# Side-chain replacements in an antibody Fv against the molecular chaperone Tir

The target, molecular chaperone Tir: MSENFKKVKAFLQELEYTILQENSDEELFVVEKDDAGITNLIIDCEDPIVIIEGVLFDVKTKTTELFESLLKKNREIIHGAFVLDETGTKVFFRDTLQLENLDLNELEASLNSLELLLSEYATEIIEFSK

The starting Fv, with heavy (HC) and light (LC) chains each numbered sequentially: VH: QVQLKQSDAELVKPGASVKISCKASGYDFTLYAMHWVKQKPEQGLDWIGYIKARWGFAKYNEKFKDKVTLTADKSSSTASMHLNSLTSEDSAVYFCKRNENGLSYWGQGTTLTVSS VL: DILMTQSHKFMSTSVGDRVSITCKASQDIEDYFAWYQQKPGRSPKVLIYSASTRDTGVPDRFTGSGSGTDFTLTISNVQSEDLTDYFCQQSYSLPRTFGVGTKLELK

Computed backbone of the complex, before any changes:
């Protein structure tokens, strides 16, 4: 287990995230924070970066209006972005941070961005998943 | 149950390229790296590298970085190892394997024979 | 690279005996260490992981011990099916590295 992986674990615990799965060989966590609406969030330590990714919703009907709306909202997101999977059938939140000298504040900022995104866009996410 | 099924044995000529595949089932292919290991007769095991299918990130043992390319196809849950510029030194049994916190699950092995 | 050294390539024993196979790491690897068994024509199978934890279904006669640099696999009451190859592996850092193996043979 690398020092960076141990550091990220300590940060997740301090931020009161529940670690659902810890894959030490892959240096990957699956985490949740129920009161923030975050479920099955992937935290993957891939030196020199850490990848934060969680599924937001399934794309039922691919429309220009949907994708344009997501791209416009990305301008308002301070950390991370809405992204699509390879098939365009799922929308994720995704952020990447550097592992070198990563501190609690940097990880917290990315995770708070996701929490805020979920609270501000809850209604629209529901509409998009229809 | 975790299963890793590898492609059939290959007999190839020097200078050619070959692709060895490993189809995974019984788990979320995107949450675990797929590792590759080389075993020559009467020699030890050499770790080749791994690929994480979720991102397409691969890491290589330095001794194999110019010989091997690792890929993964999420839709078919299949990891592949491409070996180029084959020589007799590449003749070996190649295994895919998946780890889980110290545990490991191995494919059945693919025998590669490079012969003129 | 972390060198994993198994000092004996071959060891002779008899059914019912107690035998110990050793593996030494070139640096401290904590307990990021595993023992594998490999029968001829078969893929390796993990016996012990995290230095001392038996995998599910591995008989109690297999015991892993040690930490840091010195590791031991002990087989009590050796059975005929145990007369095969044993490899150690470190999972502390990349590249992953293996010992050259120890073949346990009938005396």
């Amino acid at each position: 287990m690398s020092e960076n992986f141990k550091k990220v674990k300590a940060f997740l615990q301090e931020l009161e995230y529940t670690i659902l799965q810890e894959n030490s060989d892959e240096e990957l966590f699956v985490v949740e924070k129920d009161d923030a609406g975050i479920t099955n969030l992937i935290i993957d330590c891939e030196d020199p970066i850490v990848i934060i990714e969680g599924v937001l919703f399934d794309v039922k009907t691919k429309t220009t209006e949907l994708f344009e709306s997501l791209l416009k909202k990305n301008r308002e997101i301070i950390h991370g972005a809405f992204v699509l999977d390879e098939t365009g059938t799922k929308v994720f939140f995704r952020d990447t941070l550097q592992l070198e000298n990563l501190d609690l504040n940097e990880l917290e900022a990315s995770l708070n961005s996701l929490e805020l995104l979920l609270s501000e866009y809850a209604t629209e996410i529901i509409e998009f998943s229809k | 149950q975790v299963q890793l099924k590898q492609s059939d044995a290959e007999l190839v000529k020097p200078g050619a390229s070959v692709k060895i595949s490993c189809k995974a089932s019984g788990y979320d292919f995107t949450l675990y790296a797929m590792h590759w290991v080389k075993q020559k007769p009467e020699q030890g095991l050499d770790w080749i590298g791994y690929i994480k299918a979720r991102w397409g990130f691969a890491k290589y043992n330095e001794k194999f970085k110019d010989k091997v390319t690792l890929t993964a196809d999420k839709s078919s849950s299949t990891a592949s190892m491409h070996l180029n510029s084959l020589t007799s030194e590449d003749s070996a049994v190649y295994f895919c394997k998946r780890n889980e916190n110290g545990l490991s699950y191995w494919g059945q092995g693919t025998t590669l024979t490079v012969s003129s | 690279d972390i060198l994993m050294t198994q000092s004996h390539k071959f060891m002779s024993t008899s059914v019912g005996d107690r035998v110990s196979i050793t593996c030494k790491a070139s640096q401290d690897i904590e307990d990021y260490f595993a023992w594998y068994q490999q029968k001829p024509g078969r893929s390796p199978k993990v016996l012990i992981y995290s230095a001392s934890t038996r995998d599910t279904g591995v008989p109690d006669r297999f015991t892993g011990s040690g930490s840091g640099t010195d590791f031991t696999l002990t087989i009590s009451n050796v059975q005929s099916e145990d007369l095969t190859d044993y490899f150690c592996q470190q999972s502390y850092s990349l590249p992953r590295t293996f010992g050259v193996g120890t073949k346990l043979e009938l005396k």

Every structure and every effect on binding described here was predicted by computation rather than measured.

## Trial 1: HC K52F

The HC K52F variant, set against the starting design, was predicted to be a far weaker binder. In CDR-H2, the lysine had formed salt bridges with Tir D44 and E46 and a hydrogen bond to the backbone of Tir E26. Phenylalanine offers neither charge nor a side-chain donor, which probably explained why the variant could not be placed reliably on the target. The starting design remained the current lead.

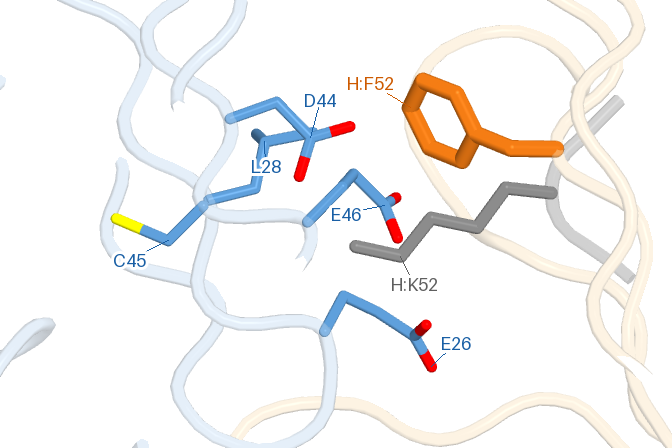
HC K52F is shown with the old side chain in gray, the new one in orange, and Tir E26, L28, D44, C45 and E46 in blue. Dashes in these pictures mark polar contacts in a single prediction; the description keeps to bonds found in a majority of the models.

## Trial 2: LC R96F

What LC R96F did to predicted binding was improve it. This CDR-L3 position exchanged a salt bridge with Tir D25 for packing against the same residue. Elsewhere, HC Y32 settled against Tir Q21 and HC Y50 against Tir E26, while HC W55 lost contact with Tir R94. The ring may have seated the interface well enough to outweigh the lost charge pair. The variant became the current lead.

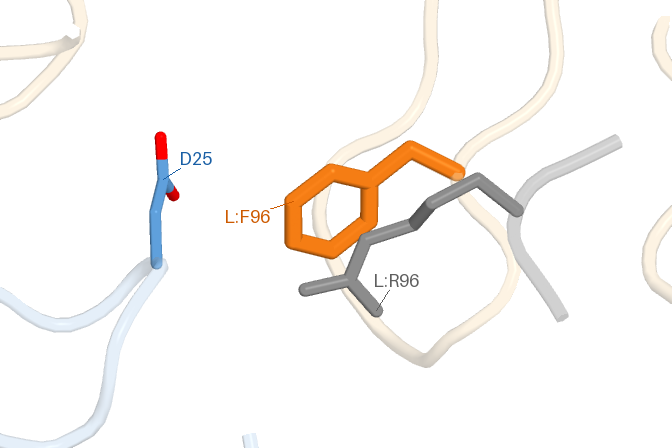
LC R96F is shown beside Tir D25.

## Trial 3: HC L31F + HC K52I

Applied to the current lead, HC L31F + HC K52I was predicted to be highly detrimental. HC L31, in CDR-H1, had rested against Tir I42 and hydrogen-bonded through its backbone to Tir N23. No dependable binding arrangement emerged, and the pair was dropped. Losing the HC K52 salt bridges again was a plausible cause, although HC L31F could have contributed.

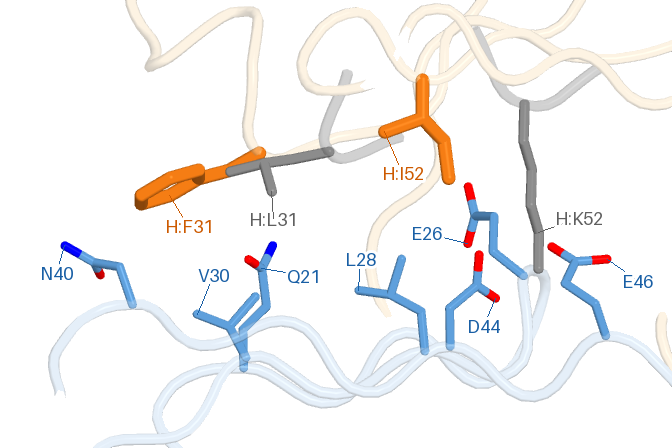
HC L31F + HC K52I is shown with Tir Q21, E26, L28, V30, N40, D44 and E46.

## Trial 4: HC Y32H + HC R54Y

The HC Y32H + HC R54Y variant's predicted affinity decreased, leaving the current lead in place. In CDR-H1, histidine kept the hydrogen bond and packing with Tir Q21 but no longer lay against Tir N23. In CDR-H2, tyrosine preserved contact with Tir I42 while turning the salt bridge to Tir E53 into a hydrogen bond. Either change might have been responsible.

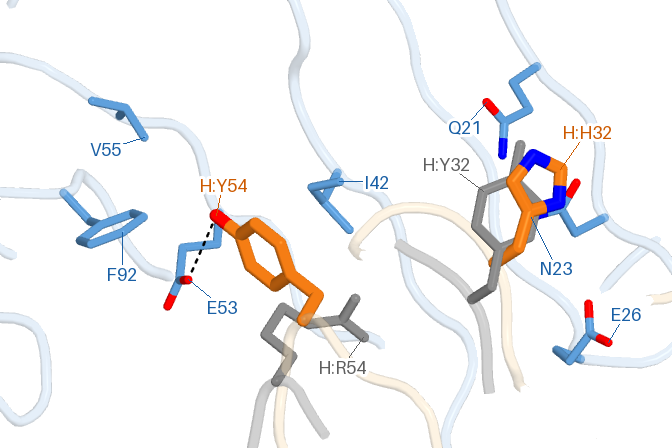
HC Y32H + HC R54Y is shown with Tir Q21, N23, E26, I42, E53, V55 and F92.

## Trial 5: HC N99K

Judged against the current lead, HC N99K conferred greatly diminished binding in the model and was discarded. The CDR-H3 asparagine had nestled against Tir D25 and hydrogen-bonded to it. Although lysine can pair with aspartate, the variant yielded no trustworthy complex, suggesting that fit mattered more here than complementary charge.

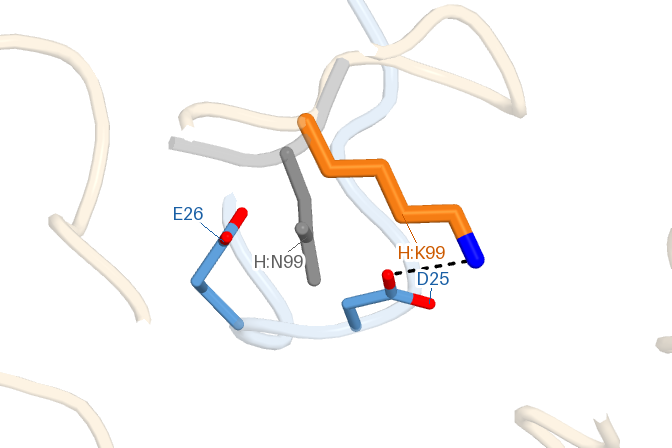
HC N99K is shown beside Tir D25 and E26.

## Trial 6: HC N99D

Modelling suggested that HC N99D severely hindered recognition of Tir, so the current lead stood. The variant's position on the target was uncertain. Aspartate keeps asparagine's shape but exchanges its hydrogen-bond donor for a negative charge, presumably unwelcome next to Tir D25.

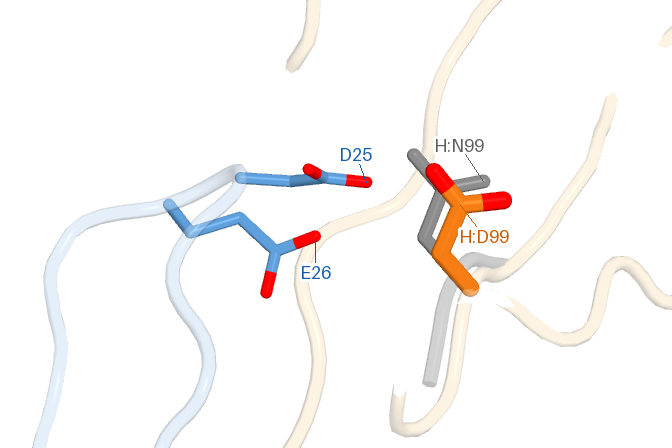
HC N99D, laid onto the earlier design's pose, is shown beside Tir D25 and E26.

## Trial 7: HC Y50S + LC F96E

The HC Y50S + LC F96E variant was a weaker predicted binder than the current lead and was not kept. HC Y50, in CDR-H2, had lain against Tir E26, and LC F96 against Tir D25; neither new residue held a lasting contact. CDR-H1 also rearranged its contacts, with HC L31 losing its backbone bond to Tir N23 and meeting Tir L28 and V30. Lost aromatic packing and repulsion of the new glutamate were both possible causes.

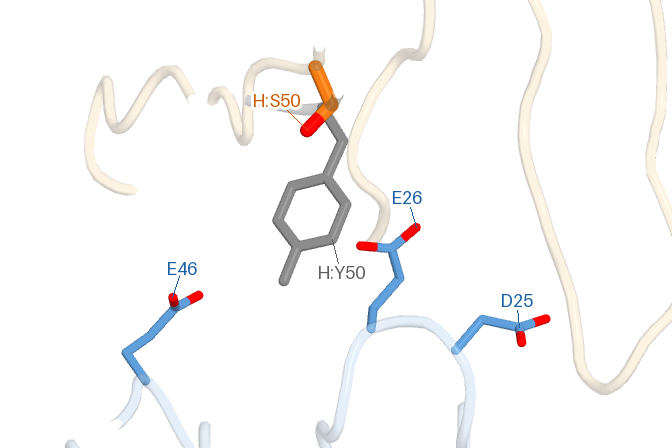
HC Y50S is shown with Tir D25, E26 and E46.

## Trial 8: HC N99A + LC Y92F

The effect of HC N99A + LC Y92F was to reduce computed binding sharply, and the current lead was retained. Alanine still touched Tir D25 but lost the hydrogen bond. In CDR-L3, the backbone-to-backbone bond between LC Y92 and Tir M1 also disappeared. The result fitted the sensitivity of HC N99, without separating the replacements.

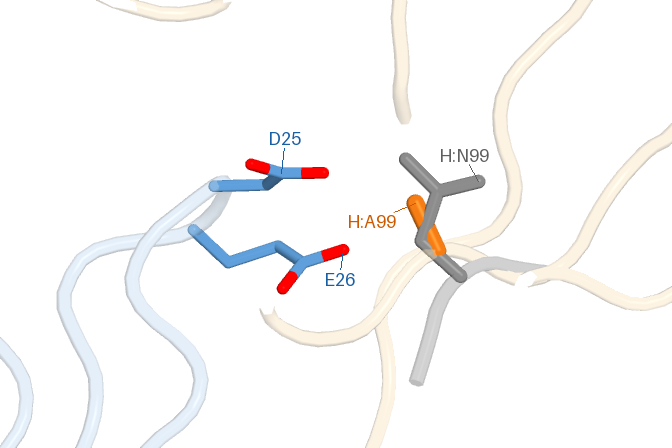
HC N99A is shown beside Tir D25 and E26.

## Trial 9: HC N99L

Applied to the current lead, HC N99L was predicted to be strongly detrimental and was rejected. Leucine pressed against Tir D25 without hydrogen-bonding to it. The backbones of HC N101 and HC G102 gained bonds to that aspartate, but HC Y32 and HC Y50 lost their packing with Tir Q21 and E26, respectively. Taken together, the replacements of HC N99 suggested a need for a compact, neutral hydrogen-bond donor.

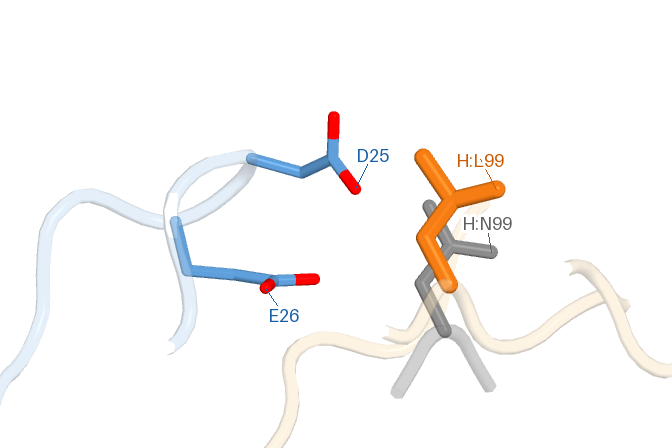
HC N99L is shown beside Tir D25 and E26.

## Trial 10: HC A33R + HC W55N

The HC A33R + HC W55N variant's expected affinity fell steeply, and neither replacement was kept. HC A33, in CDR-H1, had sat against Tir E26. HC W55, in CDR-H2, had covered Tir D44 and I51 and hydrogen-bonded to the aspartate. With no convincing complex to inspect, crowding by arginine and loss of the broad indole surface both remained conjectures.

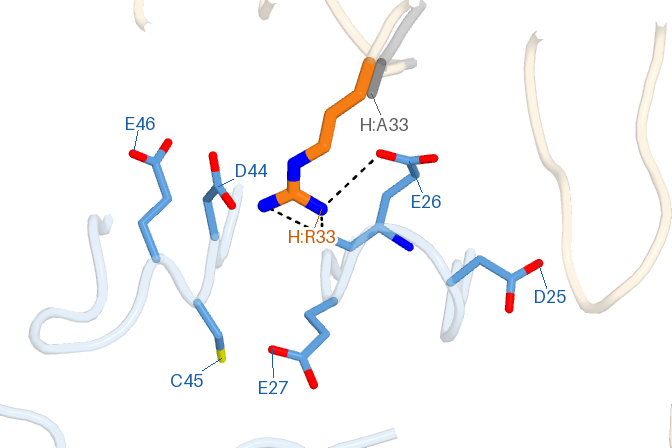
HC A33R is shown with Tir D25, E26, E27, D44, C45 and E46.

## Trial 11: HC R54Y

Judged against the current lead, HC R54Y conferred essentially no change in predicted binding, so arginine stayed. Tyrosine retained contact with Tir I42, hydrogen-bonded to Tir E53 and added packing against Tir E53 and F92, perhaps offsetting the lost salt bridge. By implication, the decline in trial 4 arose from HC Y32H, alone or through the combination.

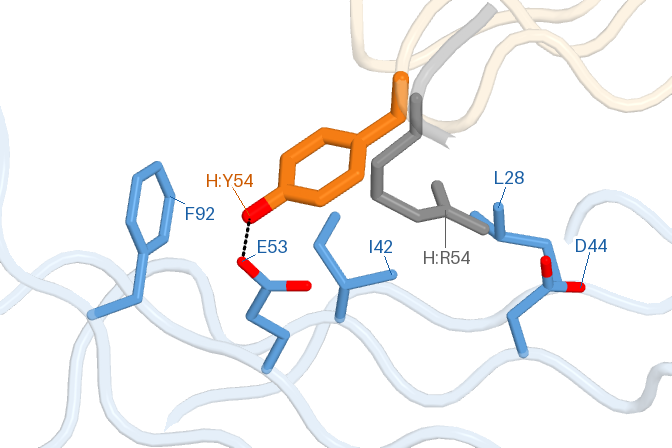
HC R54Y is shown with Tir L28, I42, D44, E53 and F92.

## Trial 12: LC E30I

The model suggested that LC E30I hindered recognition of Tir, and the current lead was unchanged. The CDR-L1 glutamate had formed a salt bridge with Tir K6, which isoleucine only grazed. Even at this largely acidic site, a negative charge appeared useful where it faced a basic partner.

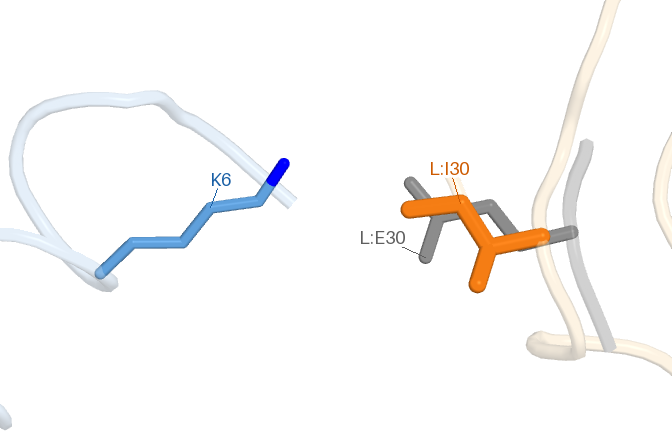
LC E30I is shown beside Tir K6.

## Trial 13: HC F57N + HC N101R

The HC F57N + HC N101R variant was modelled as a much weaker binder than the current lead and was set aside. HC F57, in CDR-H2, had leaned on Tir E46, while HC N101, in CDR-H3, had merely brushed Tir E22, N23 and S24. The variant had no well-defined placement, so contacts could not show which replacement did the harm.

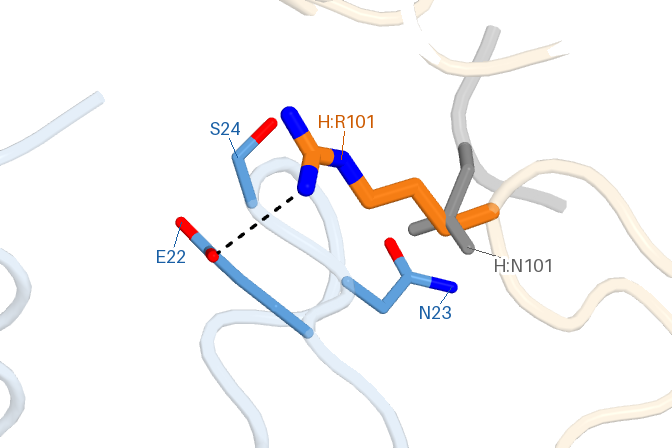
HC N101R is shown with Tir E22, N23 and S24.

## Trial 14: HC F57I

What HC F57I did to predicted binding was improve it, making this variant the current lead. Isoleucine lay against Tir E46 as phenylalanine had, and the backbone of HC L31 gained a hydrogen bond to Tir Q21. The local contacts did not explain the gain, though a smaller hydrophobic side chain may have let the loops settle differently.

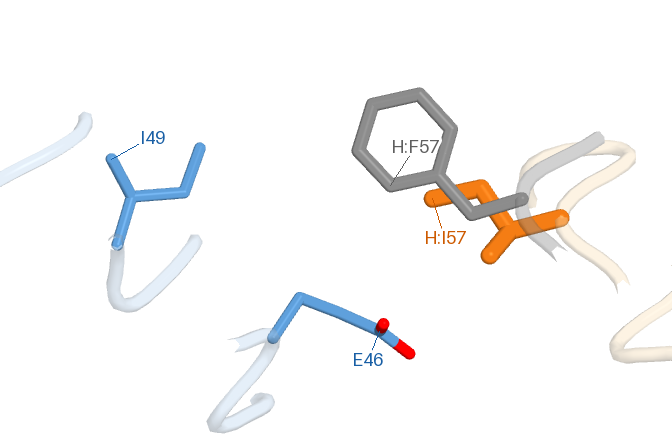
HC F57I is shown with Tir E46 and I49.

## Trial 15: HC Y32W + LC Y32R

Applied to the current lead, HC Y32W + LC Y32R was predicted to be beneficial, and both replacements were carried forward. Tryptophan maintained the packing against Tir Q21 and N23 with a larger ring system. In CDR-L1, arginine traded tyrosine's contact with Tir M1 for a salt bridge to Tir D25. That aspartate thus regained a charged partner while keeping LC F96 alongside it, but neither replacement could be credited alone.

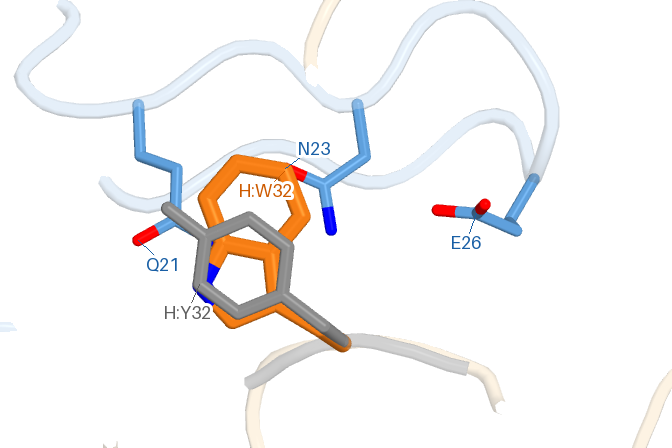
HC Y32W is shown with Tir Q21, N23 and E26.

## The resulting design

The best design combined LC R96F + HC F57I + HC Y32W + LC Y32R. It had a confidently modelled interface and was predicted to bind far better than the starting Fv.

Its sequence was: VH: QVQLKQSDAELVKPGASVKISCKASGYDFTLWAMHWVKQKPEQGLDWIGYIKARWGIAKYNEKFKDKVTLTADKSSSTASMHLNSLTSEDSAVYFCKRNENGLSYWGQGTTLTVSS VL: DILMTQSHKFMSTSVGDRVSITCKASQDIEDRFAWYQQKPGRSPKVLIYSASTRDTGVPDRFTGSGSGTDFTLTISNVQSEDLTDYFCQQSYSLPFTFGVGTKLELK

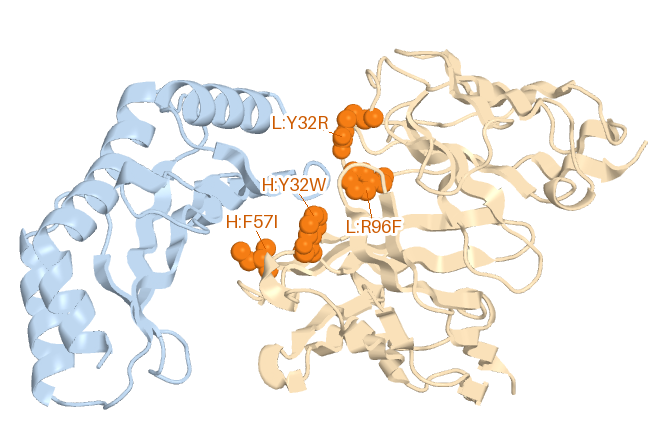
The whole complex is shown with Tir in pale blue, the Fv in pale orange, and the side chains that differ from the start as orange spheres.

## What Tir wanted from a binder

The predictions favored precise polar partners for Tir's acidic residues, above all HC K52 for Tir E26, D44 and E46, and HC N99 for Tir D25. Every variant that altered either position fared far worse. They also favored an acidic LC E30 opposite Tir K6, while HC position 54 accepted arginine or tyrosine against Tir I42 and E53.

Around these contacts, the predictions favored well-fitted packing, with aromatic LC F96 on Tir D25 and branched HC I57 on Tir E46. A large aromatic at HC position 32 and arginine at LC position 32 were supported as a pair. Small HC A33 and aromatic HC Y50 and HC W55 seemed worth preserving, although they were changed only in combinations.

The modelling argued against replacing the key polar residues with hydrophobic ones, placing acids beside Tir D25, or adding positive charge without regard to fit.